Our target is a type III secretion protein from Pseudomonas tolaasii, possibly just one domain of it: MNDALAWARWWAFPWLTAHADWGRFSPETLYRSHHVSASAMLGISPCLAPPLSTAVLRLTQVSEQALDRALTLVDYISHNTAASFLPEDEQLWCRRFSKALPPNTLPLYDDAALHLLRLWVEPATWQRLRLRFARQRVLDLEKNERFFHDTHIRLDTLWQAVVWRITTLPTNGTPTDSNSLDTDDVMPSKT

Our starting binder is a nanobody: EVQLVESGGGLVQPGGSLRLSCAASGRTSSIIKYGWFRQAPGKGRELVASIRADEPITYYPDSVEGRFTISRDNAKRMVYLQMNSLRAEDTAVYYCAALVKLPGGRKEDYWGQGTQVTVSS

Folding the sequences together gives this model.
């Protein structure tokens, strides 16, 4: 399926790839009945699909393991802490990337990486993307009214790089290794 | 505040299997992830498996993918590593670890003492 079709399908029917928790609390007739009723029960406001975001589309397509890996990378980058639960090459990548970005200003609170995902995307996109995560996790996040005070963090740069990293196999011996992904992606040459 | 105790290490022939166990105690409700790490002589500690405490979302590096399986039983506060098709290069001290959420949202690692796994003919 090409990316434009996949984007349109996901935008219209995001519950088809939802975490199981969202489906377990819906009446059976809701899944068999009206699209409007499903959207309302899931807290999705109808609207036209925005232009394709390749990075967001990839996050809707990757495995739960890859999605957790993406959040883990963001969590370490934004907190500038030891990334012990990552492979050594990813730990090095995170440290270099963190040095190339402004110091982490995100307050330490539960699920910081998921908060950054919510801040990165538009509200209508979040209403659909959140379905990839466990329902209670999303509800707990959405009750937290603390916002990141510095909204000028380069969230798009961060998420584009992380999505690229998780969709490109770091152990693949192809061209990505010839240039060292860590050097080109983490250290933009700006003065 | 979290304690981890490994068991199940030993000597095994190439191609053999072992199951490591890890008992967690203390403030286990604050655990976000469990992991198994290994350290071969003269090398750094490397992650070989992890699993979220709240969901069965796992990670494995390519070197062990398809051979190692992490699992957990939250009711028993136990974490397991099933190691199959063992090779000489899997010889290491294996550590159970937990990623723990502290007050204020900071995340820290807690480690067990390690258990030796030796793969030799």

Residues are numbered sequentially along each chain, without an antibody numbering scheme. Every structure and binding outcome here is computed rather than measured.

Let's look at the site. A target loop presents Phe85, surrounded by the binder's Lys33, Phe37, Leu47, Ser50, Ala97, Leu99 and Asp109. Nearby lies an acidic helical surface, where target Asp68 forms salt bridges with binder Lys33 and Arg52, and target Asp75 with binder Lys107. Each trial mutates the running best, initially this starting design.

## Trial 1: S50H/R106P

Binder Ser50, in CDR2, rests against target Phe85, while Arg106, in CDR3, grazes target Leu108. Under S50H/R106P, the interface is predicted to become stronger, and we carry both forward.

His50 keeps the Phe85 contact, and Pro106 meets target Asn80. New hydrogen bonds join the binder's Lys107 backbone to target Asn80 and Ala82, and its Tyr60 backbone to target Asn172. Proline may steady CDR3, but we cannot credit either mutation alone.

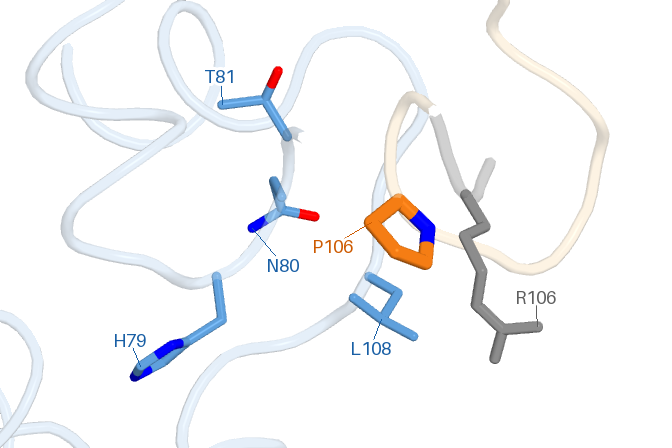
R106P near target His79, Asn80, Thr81 and Leu108, with the old side chain gray, the new one orange and target residues blue. In every panel, a dashed line is a polar contact in that particular model; only those that persist from model to model count as bonds in the text.

## Trial 2: Y59A

The binder's Tyr59, in CDR2, lies against target Pro87 and Thr171. Computationally, Y59A binds far less favorably than the running best.

Alanine makes no lasting contact, and the neighboring hydrogen bond to target Asn172 disappears. A methyl group probably cannot cover the surface that the ring did.

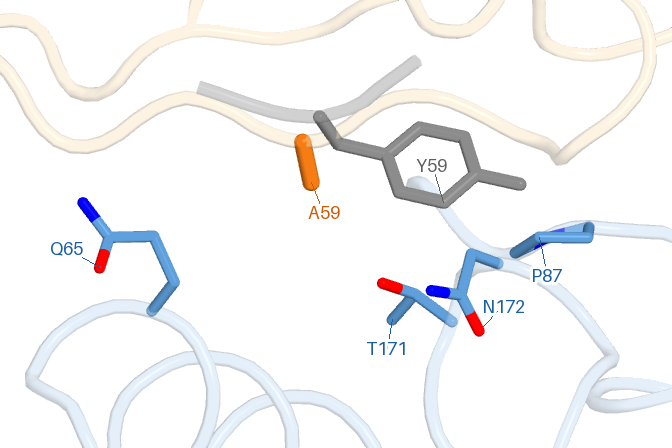
Y59A with target Gln65, Pro87, Thr171 and Asn172.

## Trial 3: Y59R

Now we give the same tyrosine, on target Pro87 and Thr171, a long, charged replacement. For Y59R, the predicted result is a large loss.

No reliable binding arrangement emerges, so we have no new contacts to read. Perhaps length cannot substitute for an aromatic face against proline.

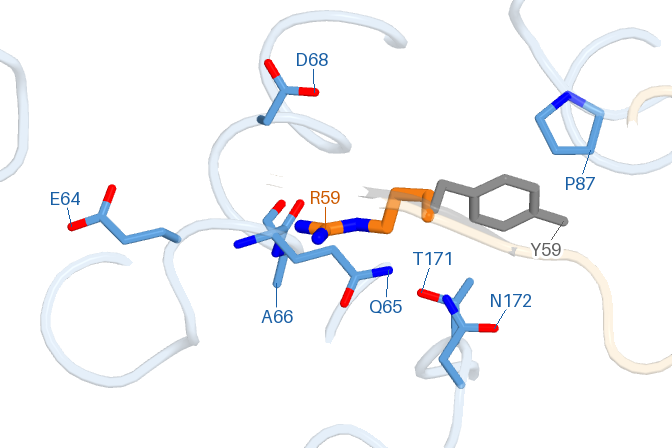
Y59R overlaid on the earlier pose, near target Gln65, Pro87, Thr171 and Asn172.

## Trial 4: K107M

Binder Lys107, in CDR3, pairs with target Asp75, touches Thr81 and bonds through its backbone to Asn80 and Ala82. With K107M, predicted affinity falls sharply.

Methionine still touches target Asp75 and Thr81, but the salt bridge and both backbone bonds go. The shapes are similar, so the positive charge likely anchors this stretch of loop.

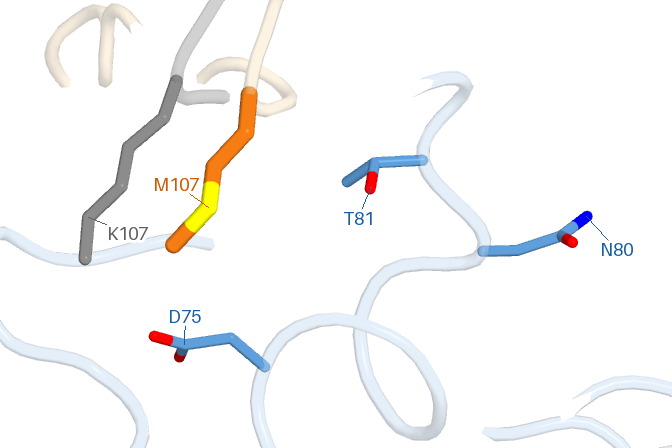
K107M with target Asp75, Asn80 and Thr81.

## Trial 5: K33R

In CDR1, binder Lys33 pairs with target Asp68, hydrogen-bonds to Thr72 and leans on Phe85. Under K33R, the modelled interface becomes stronger, giving us a new running best.

Arginine keeps the Asp68 and Phe85 contacts, and binder Leu47 returns to Phe85, although the bonds to target Thr72 and Asn172 drop out. The contacts don't clearly explain the gain; arginine's broad, flat tip may better suit a spot between a carboxylate and a ring.

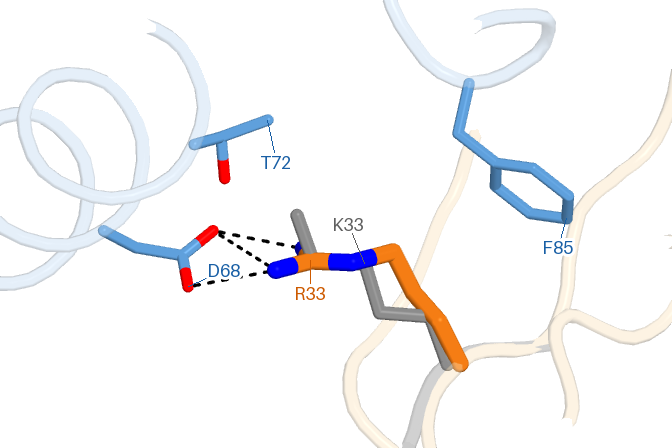
K33R with target Asp68, Thr72 and Phe85.

## Trial 6: Y59F/L99F

Binder Tyr59 covers target Pro87 and Thr171, and Leu99, in CDR3, touches target Phe85. Computationally, Y59F/L99F binds less favorably than the running best.

Both phenylalanines keep those partners, but binder Leu47 and Ala97 lose touch with Phe85. Crowding at position 99 could be responsible, as could the missing hydroxyl at 59.

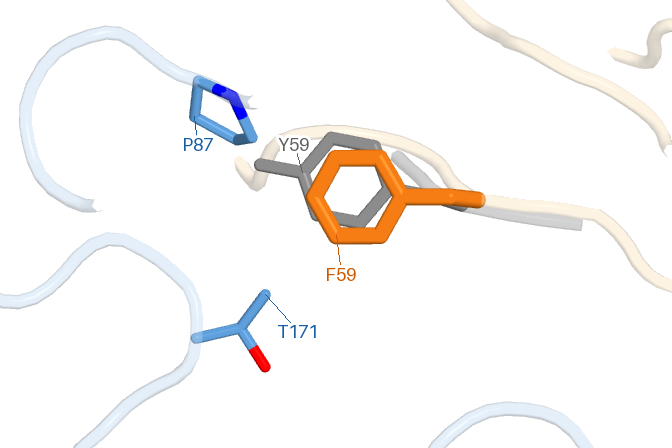
Y59F with target Pro87 and Thr171.

## Trial 7: A98D/P103L

In the binder's CDR3, Ala98 brushes target Phe85 and Pro103 brushes target Asp110. For A98D/P103L, we find a large loss in predicted binding.

The complex cannot be modelled with confidence. A charge near the hydrophobic cluster may be costly, or the loop may need its proline; this trial cannot separate the two.

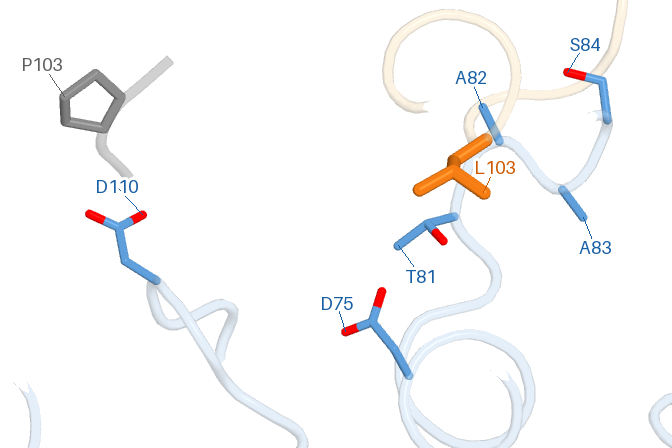
P103L overlaid on the earlier pose, near target Asp75, Thr81, Ser84 and Asp110.

## Trial 8: Y34F

Binder Tyr34, in CDR1, makes only glancing contact with target Phe85. With Y34F, predicted affinity is about the same, and we keep the running best.

Phenylalanine is just as peripheral, suggesting that the hydroxyl contributes little to binding.

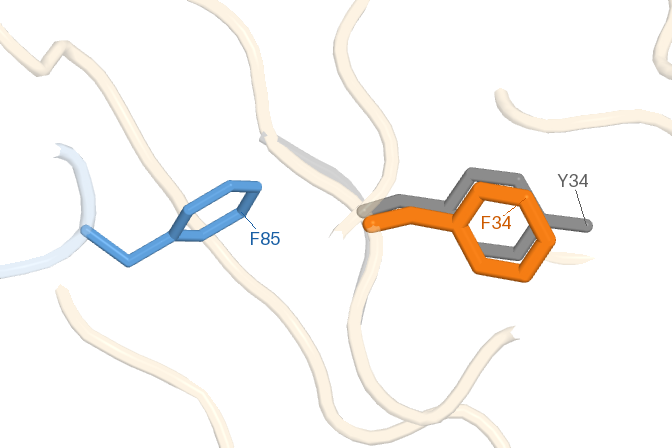
Y34F with target Phe85.

## Trial 9: P106F

Back in CDR3, binder Pro106 now only skims target Leu108. Under P106F, the interface is expected to be neither stronger nor weaker, so proline stays.

The ring settles against Leu108, and binder Arg33 gains a hydrogen bond to target Thr72. The added packing may simply offset the loss of proline's rigidity.

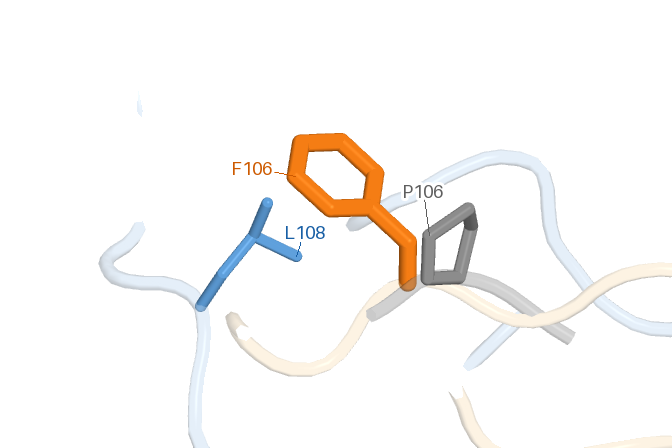
P106F with target Leu108.

## Trial 10: E108F/D109Y

Late in the binder's CDR3, Glu108 grazes target Ala82, and Asp109 hydrogen-bonds to target Ser84. Computationally, E108F/D109Y binds far less favorably than the running best.

We get no dependable pose. Two bulky rings may not fit beside this target loop, and losing the aspartate's bond may also matter.

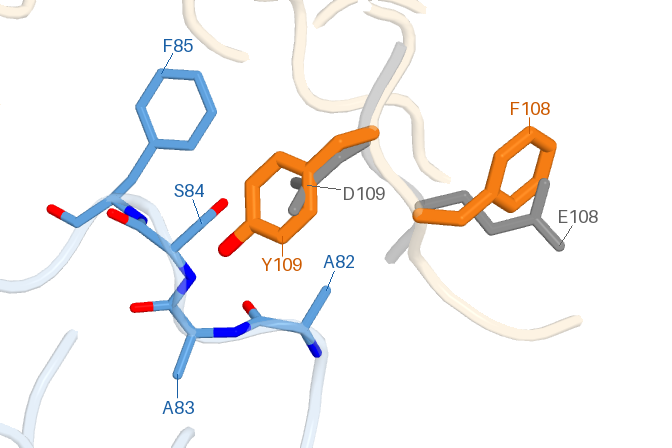
E108F/D109Y overlaid on the earlier pose, with target Ala82, Ala83, Ser84 and Phe85.

## Trial 11: E55I

Binder Glu55, in CDR2, rests against and hydrogen-bonds to target His19, but also sits near the like charge of target Glu64. For E55I, the predicted result is a large loss.

The binder finds no convincing placement. Isoleucine cannot hydrogen-bond through its side chain, so the His19 interaction plausibly outweighs any repulsion from Glu64.

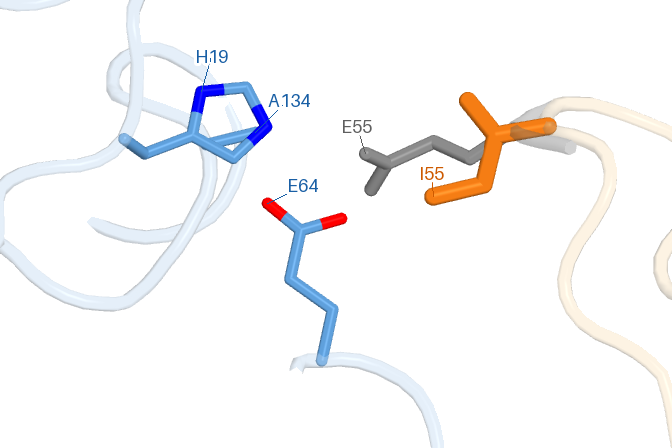
E55I with target His19, Glu64 and Ala134.

## Trial 12: P56L

Next door, binder Pro56 has no consistent contact with the target. With P56L, predicted affinity is diminished.

Leucine just reaches target Gln65, and CDR3 even gains contacts, so these changes don't explain the loss. Proline may help shape CDR2 for its neighbors.

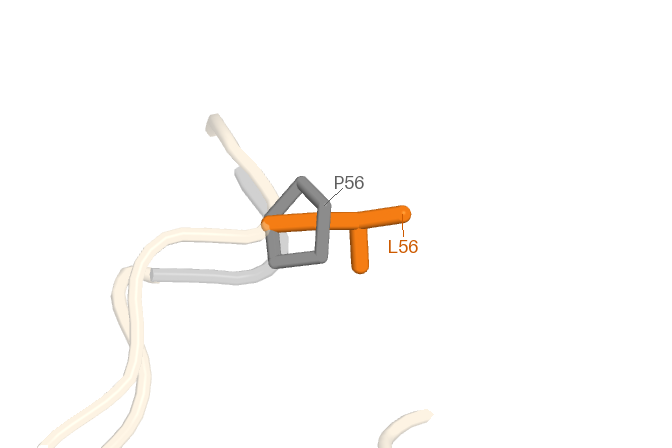
P56L, with no target residue close enough to be drawn.

## Trial 13: H50M/I57T

In CDR2, binder His50 lies against target Phe85 and hydrogen-bonds to its backbone, while Ile57 rests on target Glu64, Gln65 and Asp68. Under H50M/I57T, the modelled interface becomes much weaker.

The binder adopts a different pose, with Met50 against target His79 and Pro103, and Thr57 grazing target His79 and Ser98. Either mutation, or both, may have removed support for the original arrangement.

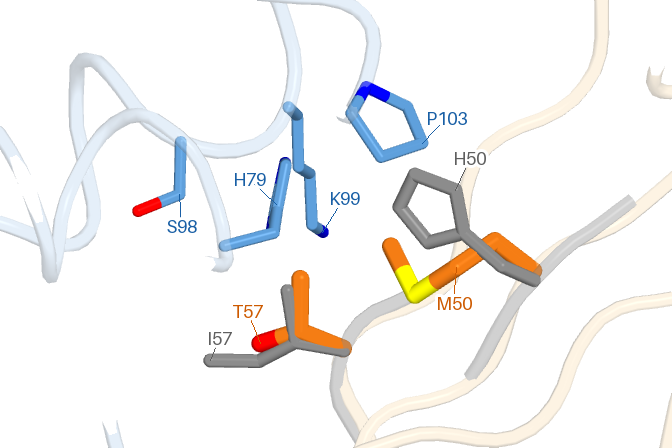
H50M/I57T with the old binder overlaid on the new pose, near target His79, Ser98, Lys99 and Pro103.

## Trial 14: G35H

Binder Gly35, in CDR1, lightly touches target Phe85. Computationally, G35H binds far less favorably than the running best.

No trustworthy complex results. Having no side chain, glycine probably leaves room for Phe85 that histidine would occupy.

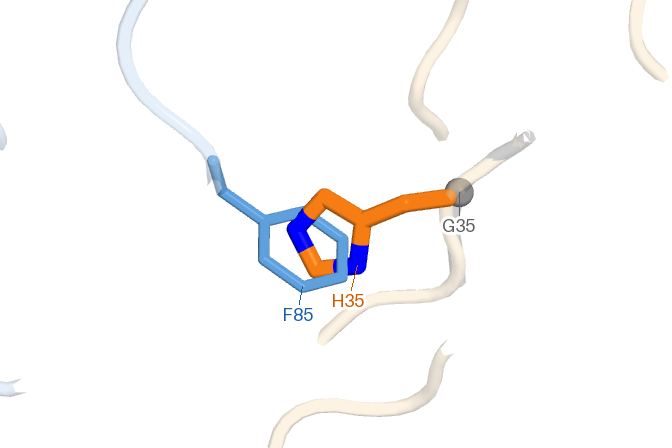
G35H overlaid on the earlier pose, with target Phe85.

## Trial 15: P106L

We return to binder Pro106 and its faint contact with target Leu108. For P106L, the prediction is parity with the running best, which we keep.

Leucine packs against Leu108, as phenylalanine did, with small contact changes elsewhere. This position seems tolerant, with little to gain from extra hydrophobic bulk.

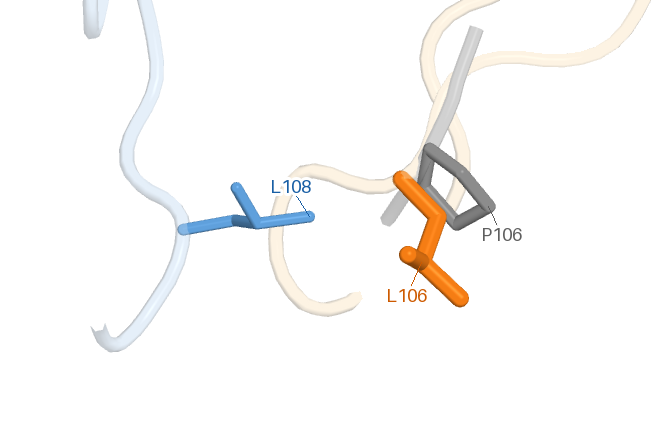
P106L with target Leu108.

## Trial 16: I32Y

Binder Ile32, in CDR1, makes no sustained target contact. With I32Y, predicted affinity improves, and we keep the mutation.

Tyrosine only brushes target Asp68 and Arg137. Elsewhere, binder Arg33 bonds to target Thr72, and Pro106 and Lys107 engage target Asn80, while binder Lys101 loses its salt bridge to target Asp110. The benefit may be indirect, through better seating of the loops.

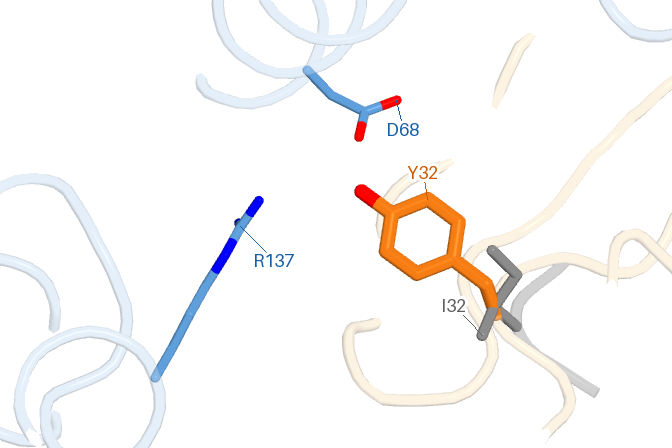
I32Y with target Asp68 and Arg137.

## What this target wants

The best design overall carries I32Y/K33R/S50H/R106P, has a confidently modelled interface and is predicted to bind far better than the start: EVQLVESGGGLVQPGGSLRLSCAASGRTSSIYRYGWFRQAPGKGRELVAHIRADEPITYYPDSVEGRFTISRDNAKRMVYLQMNSLRAEDTAVYYCAALVKLPGGPKEDYWGQGTQVTVSS

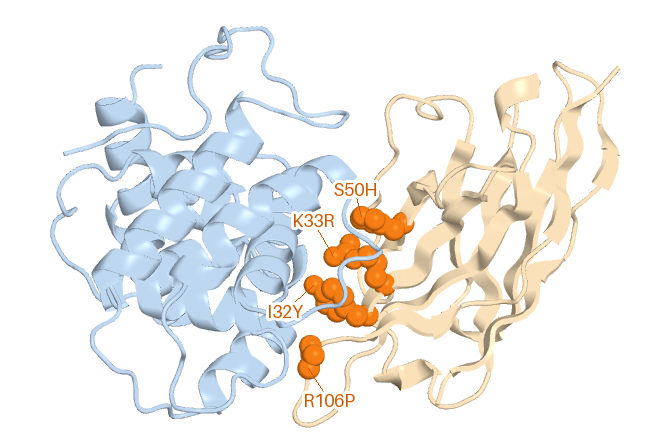
The whole final complex, with the target pale blue, the binder pale orange and side chains that differ from the start as orange spheres.

The predictions favor a snug pocket for target Phe85, lined by the binder's Arg33, Phe37, His50, Ala97 and Leu99, with glycine leaving room at 35. They favor positive side chains facing the target's aspartates: Arg33 and Arg52 at Asp68, and Lys107 at Asp75.

Around that core, the favored binder has Tyr59 over target Pro87, Glu55 bonding to target His19, Ile57 against the helix and Asp109 bonding to target Ser84, though the last two were only changed in pairs. Tyrosine is preferred over isoleucine at 32, while 34 and 106 tolerate the replacements tried on the running best.

Finally, the predictions argue against crowding the Phe85 pocket, replacing Glu55 or Lys107 with hydrophobic residues, giving up the ring at 59, or assuming that a residue like Pro56 is free to change because it does not touch the target.